# Shaping a nanobody against CutA

A lone tryptophan sits on a strand in this site on CutA, a cation tolerance protein from Leptospirillum. Around it lie tyrosines, prolines and a mix of acidic and basic side chains. Our binder is a nanobody, which meets this surface mainly through its CDR2 and CDR3 loops.

Target sequence: MSVSLLLFSHPDVQAAEHLVRTLVEDRVIACGHLFPAGVSIYSWEGKTVRDQEVNVLVKLSRAACPVAMERIRAAHPYRVPEILSWSVEEGNPDYLEWVLSSSLLLRNEKESR

Starting nanobody: QVQLVESGGGLAQAGGSLRLSCAASGRSVDDYTMAWFRQPPGKEREFVAAGVFDRDFTYYADSVKGRFTISRDNAKNTVYLQMNSLKPEDTAVYYCAASDIPGIRPIEVYDYWGQGTQVTVSS

Structure prediction before any mutation:
Amino acid sequence: MSVSLLLFSHPDVQAAEHLVRTLVEDRVIACGHLFPAGVSIYSWEGKTVRDQEVNVLVKLSRAACPVAMERIRAAHPYRVPEILSWSVEEGNPDYLEWVLSSSLLLRNEKESR
Amino acid sequence: QVQLVESGGGLAQAGGSLRLSCAASGRSVDDYTMAWFRQPPGKEREFVAAGVFDRDFTYYADSVKGRFTISRDNAKNTVYLQMNSLKPEDTAVYYCAASDIPGIRPIEVYDYWGQGTQVTVSS
Repeated sequence: MSVSLLLFSHPDVQAAEHLVRTLVEDRVIACGHLFPAGVSIYSWEGKTVRDQEVNVLVKLSRAACPVAMERIRAAHPYRVPEILSWSVEEGNPDYLEWVLSSSLLLRNEKESR
Repeated sequence: QVQLVESGGGLAQAGGSLRLSCAASGRSVDDYTMAWFRQPPGKEREFVAAGVFDRDFTYYADSVKGRFTISRDNAKNTVYLQMNSLKPEDTAVYYCAASDIPGIRPIEVYDYWGQGTQVTVSS
């Protein structure tokens, strides 16, 4: 319930790494996993485009999602970037607790009253 | 709709510098991904550099990184390519391009093009 995954794509692996590092250091996210660059295929205005992009899987508190999404959107070169999130229903309890304690926006669990 | 006109091409010696200009009209360059492509003699048009200036993002092909700089002057609605440490292999027709769809490197995302300006680098 309180932990989310967030997926975003980025055309530049170095910029994506810098962004993830900054979000971790600011304690907005617990961690981000950058996958090796893959191929994105999409259609826009009748054109089929093939491009290399890196995908990043982020772990964070659900409460931090709006802040993380805005930070990623603001730093992203695209005006309509791929940024998606969803809730984690189950997981390793110790890992989930670490994610919650590492995302600044959920530092006080008592505020949920 | 944006219209693009390149200028600043010419002859340079290896190791020299040139600055290309891309004057835009109709829309602000800040509304687009702005890019430079080049077509070397006998080769296909290839990506050189891009800027998404309202988002402080620039990206360079490996072959020019550290030597070329893309920038813009918002007051003049003009994009620049500063080319330093020129090499004979930089000889090409250089094109300015603009895109308002996702994508940086793929040529097919760019709908707006200038006429091109020739750059020749002699040894």

The structures here are modeled, so every effect on binding is a prediction, not a measurement. Numbering runs sequentially along each chain rather than following an antibody scheme. Each step mutates the best design so far, called the template. Mutations are always in the binder, and the residues they contact are CutA's.

## 1. Y32V+P106L

Y32 in CDR1 only grazes the target's R79, while P106 in CDR3 rests on V49 and D51. Does Y32V+P106L make the nanobody a weaker binder?

Yes, it is predicted to be far weaker, and the template stays. No reliable bound pose emerges. Replacing proline may reshape CDR3, but the two mutations cannot be separated.

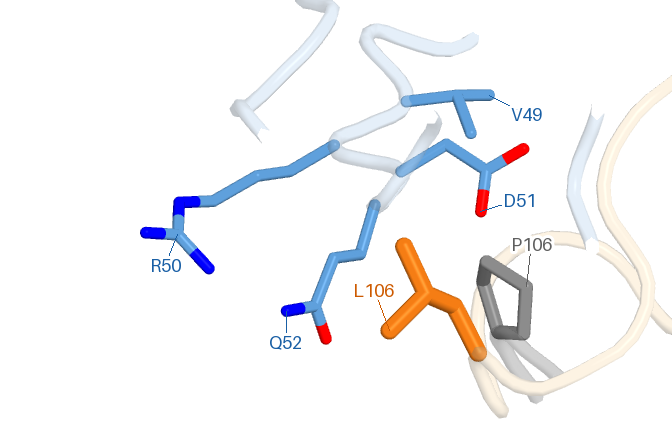
P106L beside target residues V49, R50, D51 and Q52, with the old side chain gray, the new one orange and the target's residues blue. Each close-up shows one of several predicted models, with close polar atoms joined by dashes; the text goes by what most predictions agree on, which may be fewer bonds.

## 2. R55L+I101F+G103L

R55 in CDR2 hydrogen-bonds to the backbone of R73 and H76 and lies against H76 and P77. In CDR3, I101 touches W44, and G103 skims Y42, D51 and Y78. Is R55L+I101F+G103L stronger or weaker than the template?

Much weaker, by prediction, so it is dropped. The complex cannot be modeled with confidence. Leucine lacks arginine's hydrogen-bonding groups, and added bulk may crowd CDR3.

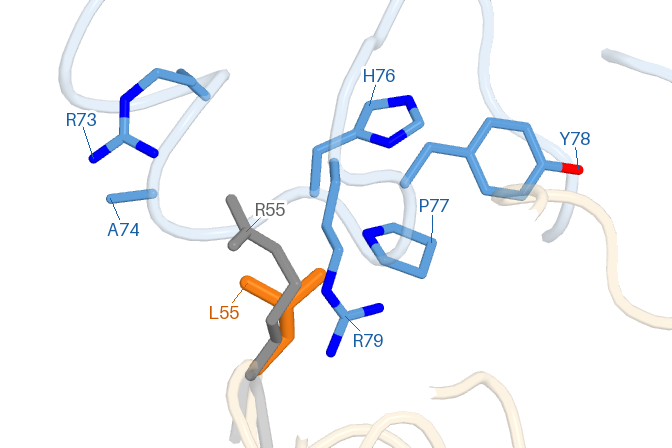
R55L overlaid on the template's pose, near R73, H76 and P77.

## 3. I101A+P102R

I101 and P102 in CDR3 both lean on W44. P102 also touches Y78 and bonds to Y42 through its backbone. Does I101A+P102R hurt or help?

Neither: predicted binding is about the same, and the template is retained. A101 still reaches W44. R102 keeps the backbone bond, lies against Y42 and Y78, and forms a salt bridge with E53. CDR1 gains bonds to R79, but binder residues E108 and D111 let go of K47, so gains and losses may cancel.

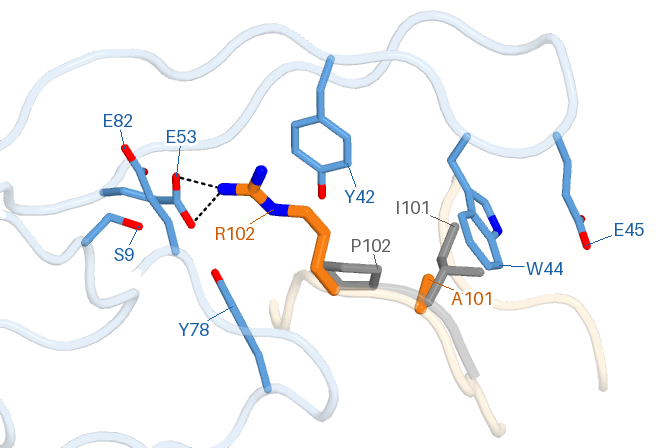
I101A+P102R among Y42, W44, E53 and Y78.

## 4. D54P+R55K

In CDR2, D54 forms a salt bridge with R79, and R55 holds the backbone of R73 and H76. Does D54P+R55K enhance affinity, reduce it or leave it alone?

It sharply reduces predicted affinity and is discarded. K55 keeps the backbone bonds but no longer nestles against H76 and P77. P54 makes no lasting contact, and the binder's D30 also loses R79. Proline may distort the loop as well as removing a charge.

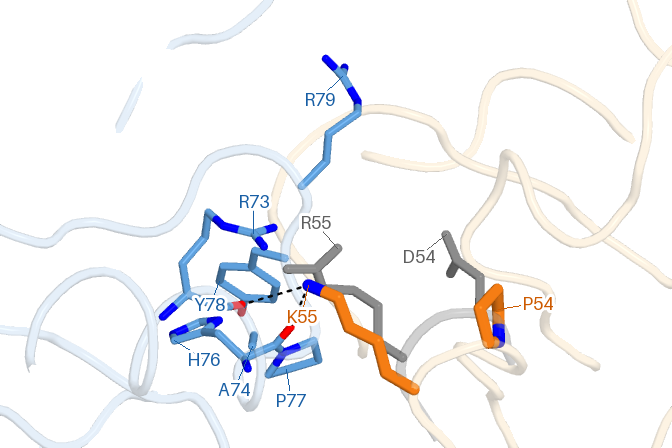
D54P+R55K near R73, H76, P77 and R79.

## 5. V52I+I104Q+R105Q

V52 in CDR2 touches P77. In CDR3, I104 sits against P11 and Y78, while R105 pairs with D51 and bonds to the backbone of P11 and Q52. What does V52I+I104Q+R105Q do to binding?

It greatly weakens predicted binding, leaving the template in place. No dependable pose is found. Glutamine is polar where isoleucine meets rings and neutral where arginine meets an acid, and either could matter.

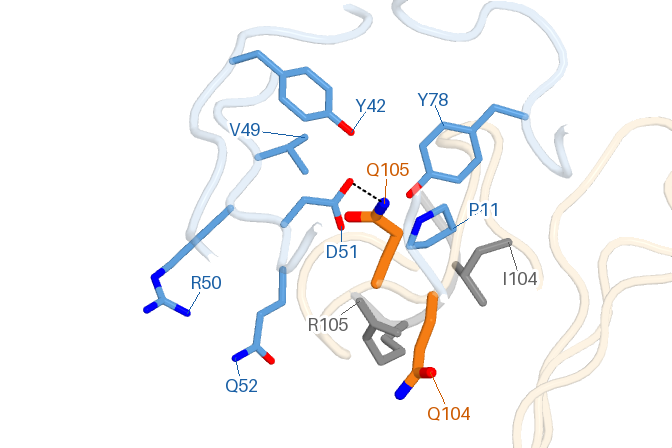
I104Q+R105Q near P11, D51, Q52 and Y78.

## 6. Y59H

Y59 in CDR2 lies against the target's D12. Does Y59H weaken binding?

No, predicted binding is about unchanged, and the mutation is not kept. Histidine preserves the contact and adds a hydrogen bond to D12. That is sensible chemistry beside an aspartate, yet it brings no clear benefit here.

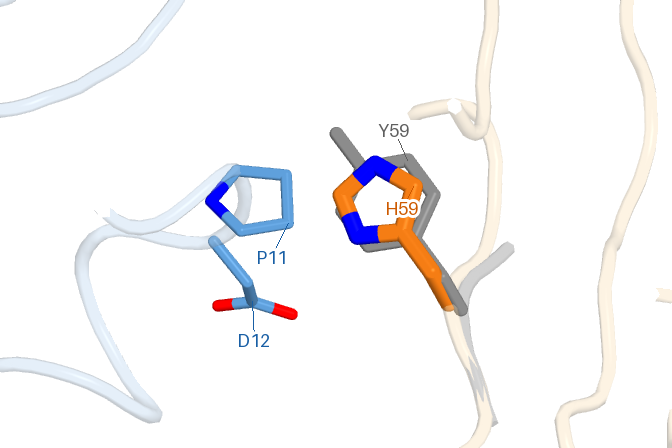
Y59H beside P11 and D12.

## 7. R105N

R105 in CDR3 makes a salt bridge with D51 and reaches the backbone of P11 and Q52. Is the R105N variant stronger or weaker than the template?

The prediction is far weaker, so arginine stays. N105 only brushes D51, and the binder's E108 loses its bond to K47, although F57 picks up H10. With the loop in this arrangement, asparagine seems too short to replace arginine's interactions.

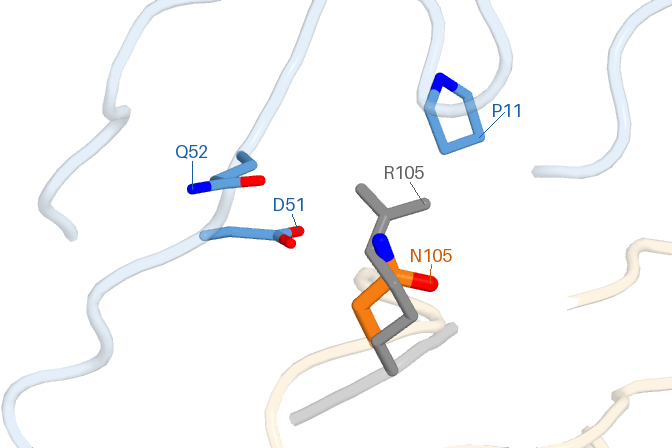
R105N with P11, D51 and Q52.

## 8. R55K+I101A+P106G

R55 in CDR2 grips the backbone of R73 and H76. In CDR3, I101 contacts W44, and P106 covers V49 and D51. Does R55K+I101A+P106G hurt or help?

It helps predicted binding and becomes the template. K55 keeps those backbone bonds and adds A74, while A101 still touches W44. G106, I104 and R105 now bond to D51 through their backbones, and R105 gives up its salt bridge.

Unlike proline, glycine has a backbone NH and bends easily, which may let CDR3 settle around the aspartate. No single mutation can take the credit. Still, lysine's presence here suggests D54P was the main problem in step 4.

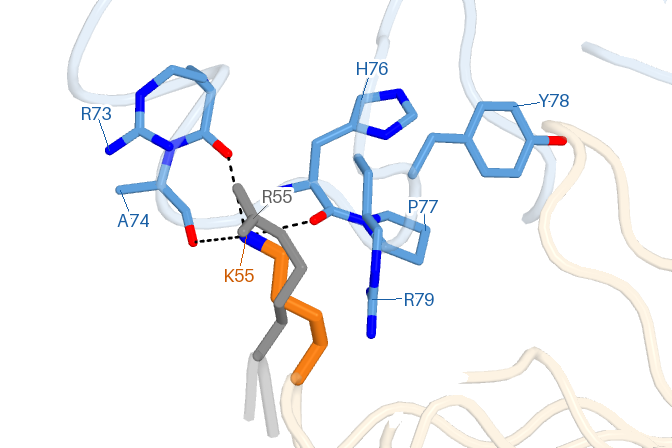
R55K beside R73, A74, H76 and P77.

## 9. Y32A+Y59E

Y32 in CDR1 is at the fringe of R79, and Y59 in CDR2 rests on D12. Is Y32A+Y59E affinity-enhancing, affinity-reducing or neutral?

It is strongly affinity-reducing in the prediction and is set aside. A32 remains marginal, while E59 puts a negative charge against D12. The binder's R105 also loses its bond to P11. Repulsion is a plausible cause, though Y32A may contribute.

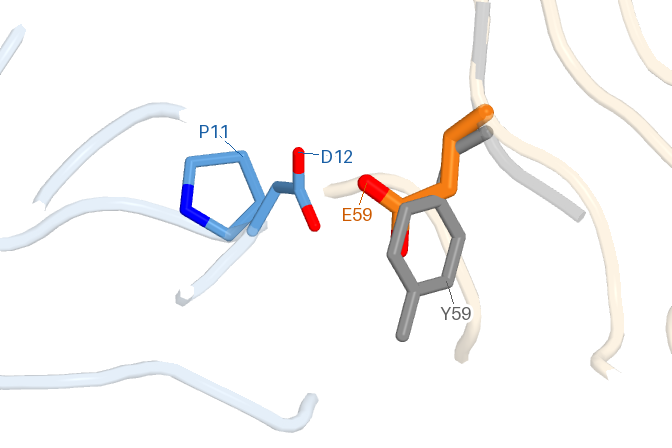
Y59E next to P11 and D12.

## 10. I104M+R105N

In CDR3, I104 touches P11 and Y78, and R105 bonds to P11 and Q52. Both backbones hold D51. What does I104M+R105N do to binding?

It strengthens predicted binding, and both mutations join the template. Flexible M104 reaches P77 as well as P11 and Y78. N105 bonds to the backbone of P11 and Q52, and both positions keep D51. In CDR2, F57 gains H10 and A15.

R105N alone fared badly in step 7, when arginine still had a salt bridge to lose. The rearranged loop, the neighboring methionine, or both may now accommodate asparagine.

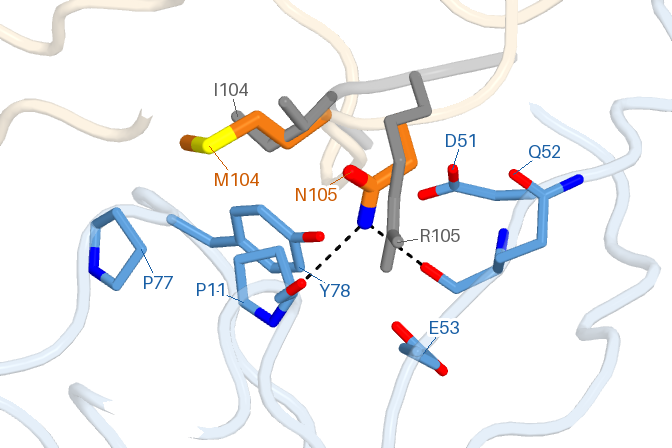
I104M+R105N among P11, D51, Q52, P77 and Y78.

## 11. Y59H

Y59 in CDR2 still sits against D12. Does Y59H make the current template a weaker binder?

No, it is predicted to make a stronger one and is carried forward. H59 keeps the contact and hydrogen-bonds to D12. The same bond appears in step 6 without a gain, so the local contacts do not explain the difference. The intervening mutations may make it count for more.

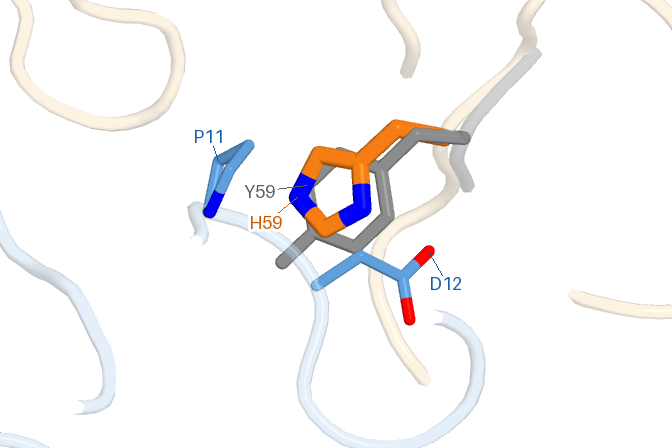
Y59H in the updated template, beside P11 and D12.

## 12. V52W+A101M+E108M

V52 in CDR2 meets P77, and A101 in CDR3 meets W44. E108, also in CDR3, touches V49 and bonds to K47 and R50. Is V52W+A101M+E108M stronger or weaker than the template?

Far weaker in the model, and it is rejected. Its placement on CutA is uncertain. Tryptophan may overfill valine's space, and methionine cannot reproduce glutamate's bond to the R50 backbone.

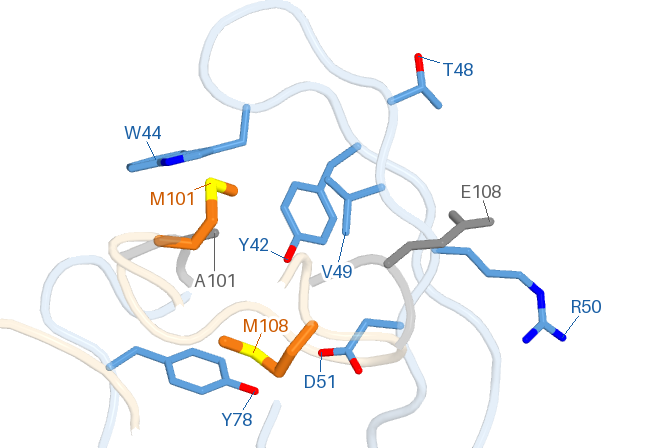
A101M+E108M overlaid on the template's pose, near W44, V49 and R50.

## 13. G103A

G103 in CDR3 makes only glancing contact with Y42, D51 and Y78. Does G103A hurt or help?

It hurts predicted binding badly, so glycine remains. A103 presses against D51, while the binder loses contacts from V109 to D51, E108 to R50 and K55 to H76. Even a methyl group seems to displace the loop, perhaps because space is tight or the turn needs glycine's backbone angles.

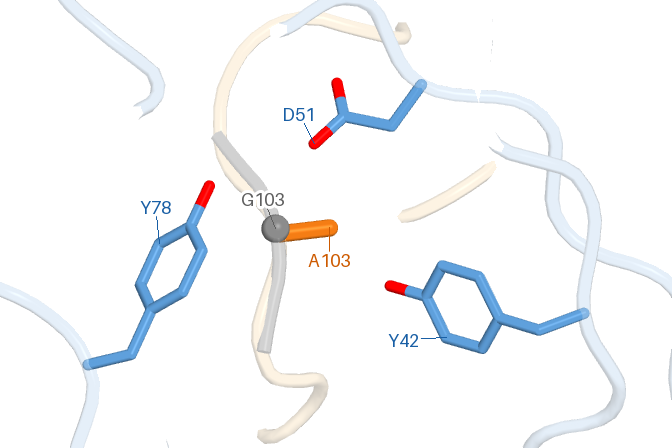
G103A among Y42, D51 and Y78.

## 14. H59W+P102T

H59 in CDR2 bonds to D12. P102 in CDR3 lies against W44 and Y78, with its backbone bonded to Y42. Does H59W+P102T raise affinity, lower it or leave it unchanged?

It lowers predicted affinity steeply and is not adopted. There is no trustworthy pose to inspect. Tryptophan may be too large beside D12, or threonine may fit the aromatic rings poorly. Step 3 shows that proline itself is not always required.

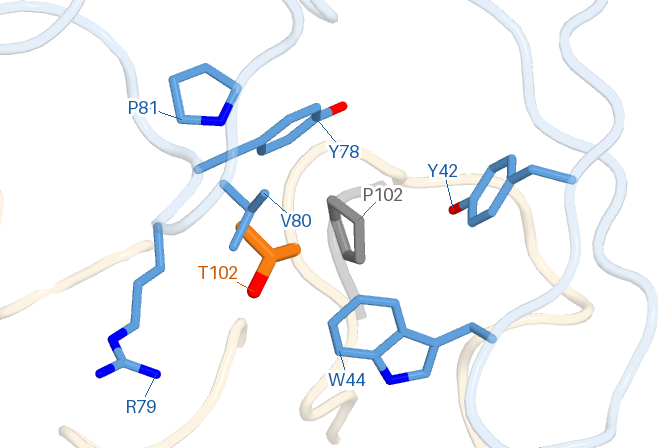
P102T overlaid on the template's pose, near Y42, W44 and Y78.

## 15. K55Y+D100R+P102L

K55 in CDR2 bonds to the backbone of R73 and H76. In CDR3, D100 bonds to W44 but sits near the acidic E45, and P102 contacts Y42, W44 and Y78. What does K55Y+D100R+P102L do to binding?

Predicted binding falls a long way, and the template stands. The model finds no convincing arrangement. Arginine might complement E45, but any benefit could be outweighed by losing lysine's backbone bonds or disturbing the contacts with W44.

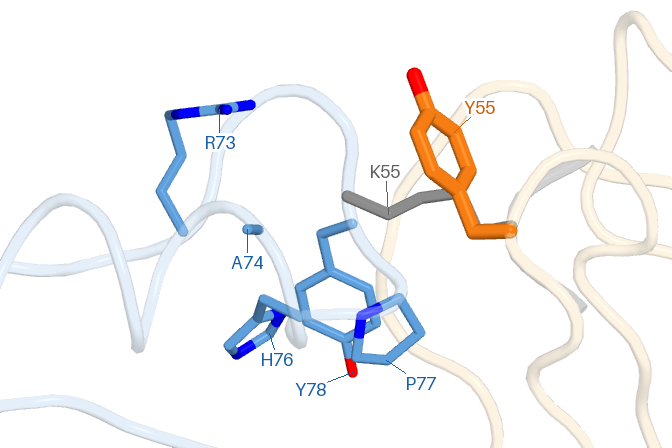
K55Y overlaid on the template's pose, near R73, H76 and P77.

## 16. G106R+V109F

In CDR3, G106 bonds to D51 through its backbone, and V109 rests on V49 and D51. Does G106R+V109F weaken binding?

Yes, markedly in the prediction, so neither is kept. The bound structure is too uncertain to read. Both mutations add bulk where the loop hugs the target's strand, making crowding a reasonable guess.

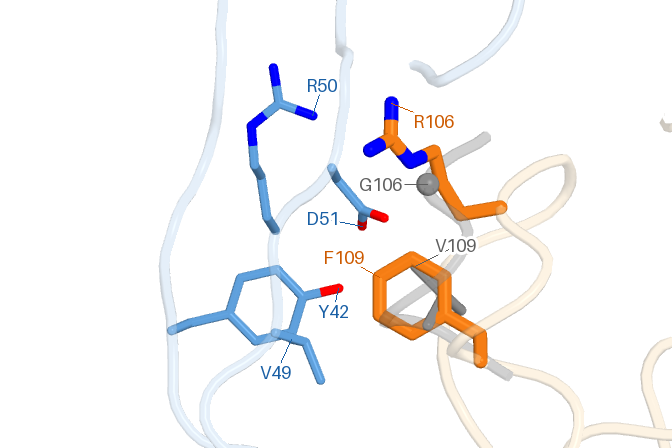
G106R+V109F near V49, R50 and D51.

## 17. F57L+T58P+D100K

In CDR2, F57 covers H10, A15 and P77, while T58 grazes D12. D100 in CDR3 bonds to W44. Is F57L+T58P+D100K stronger or weaker than the template?

It is predicted to be much weaker and is left behind. L57 shifts to A75, P58 has no stable partner, and K100 touches W44 without the bond. The binder's K65 gains a salt bridge with D12, but H59 loses its bond there, and P102 and M104 lose interactions with Y78. The interface appears to slip, perhaps because CDR2 changes shape.

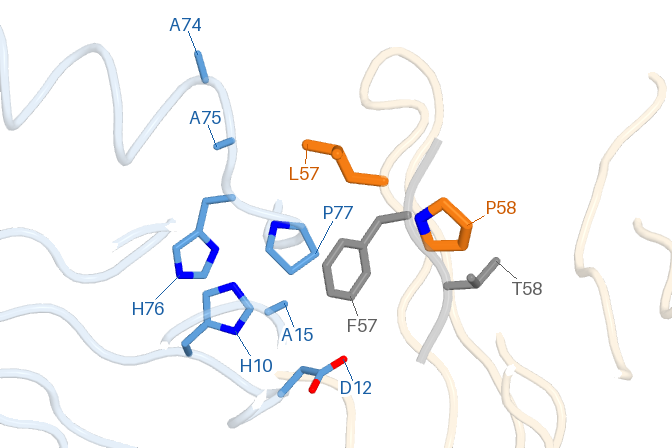
F57L+T58P near H10, D12, A15, A75 and P77.

## 18. G106Q

G106 in CDR3 holds D51 with its backbone alone. Does G106Q hurt or help?

It hurts considerably, by prediction, and glycine stays. Q106 keeps the bond and lies against R50 and D51. However, the binder's E108 loses V49 and R50, and D100 loses its bond to W44. The longer side chain seems to win contacts by unsettling its neighbors.

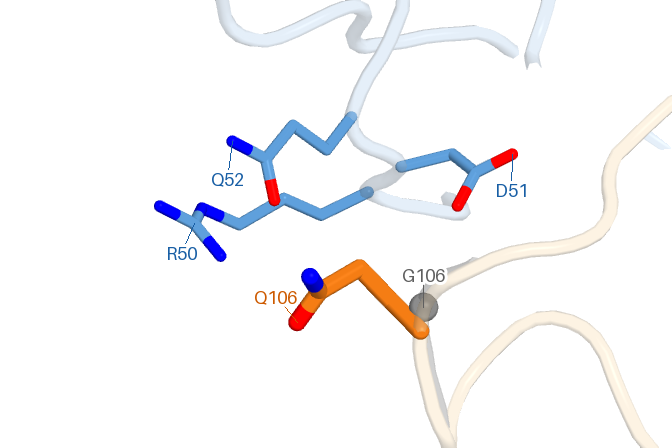
G106Q beside R50, D51 and Q52.

## What CutA wants from a binder

The best design is the template from step 11, carrying R55K+Y59H+I101A+I104M+R105N+P106G. It is predicted to bind far better than the starting nanobody, with a confidently modeled interface.

Final nanobody: QVQLVESGGGLAQAGGSLRLSCAASGRSVDDYTMAWFRQPPGKEREFVAAGVFDKDFTHYADSVKGRFTISRDNAKNTVYLQMNSLKPEDTAVYYCAASDAPGMNGIEVYDYWGQGTQVTVSS

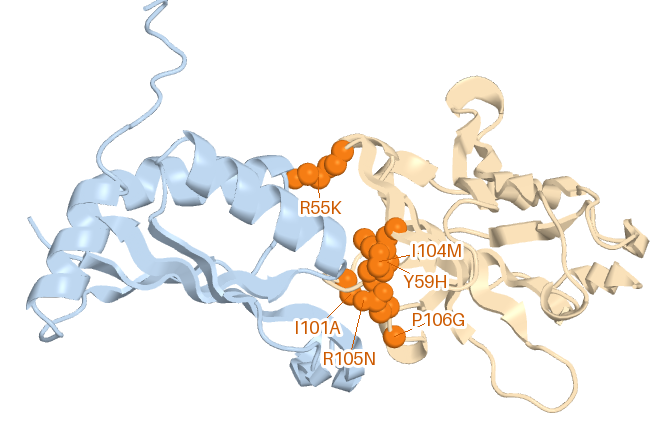
The final complex, with CutA pale blue, the nanobody pale orange and side chains that differ from the start as orange spheres.

The predictions favor a CDR3 that wraps the target's D51 with backbone hydrogen bonds from binder positions 104 to 106. The clearest preference is for glycine at 103 and 106, where single substitutions are very costly. Asparagine works at 105, but only in the remodeled loop. Nonpolar side chains meet the target's rings: A101 and P102 against W44, and M104 against P11, P77 and Y78. D100 bonds to W44, while E108, V109 and D111 hold the strand from K47 to D51.

In CDR2, the predictions favor a lysine or arginine at 55 that can reach the backbone of R73 and H76, and a histidine at 59 to bond with D12. V52 and F57 supply nonpolar contact with P77, and framework residue K65 bonds to Q14.

Above all, they argue against added bulk at the two CDR3 glycines. New prolines in CDR2, an acid facing D12 and large aromatics replacing the valines also look unfavorable, though each is tested only in combination. As R105N and Y59H show, a mutation's predicted value can change once the residues around it do.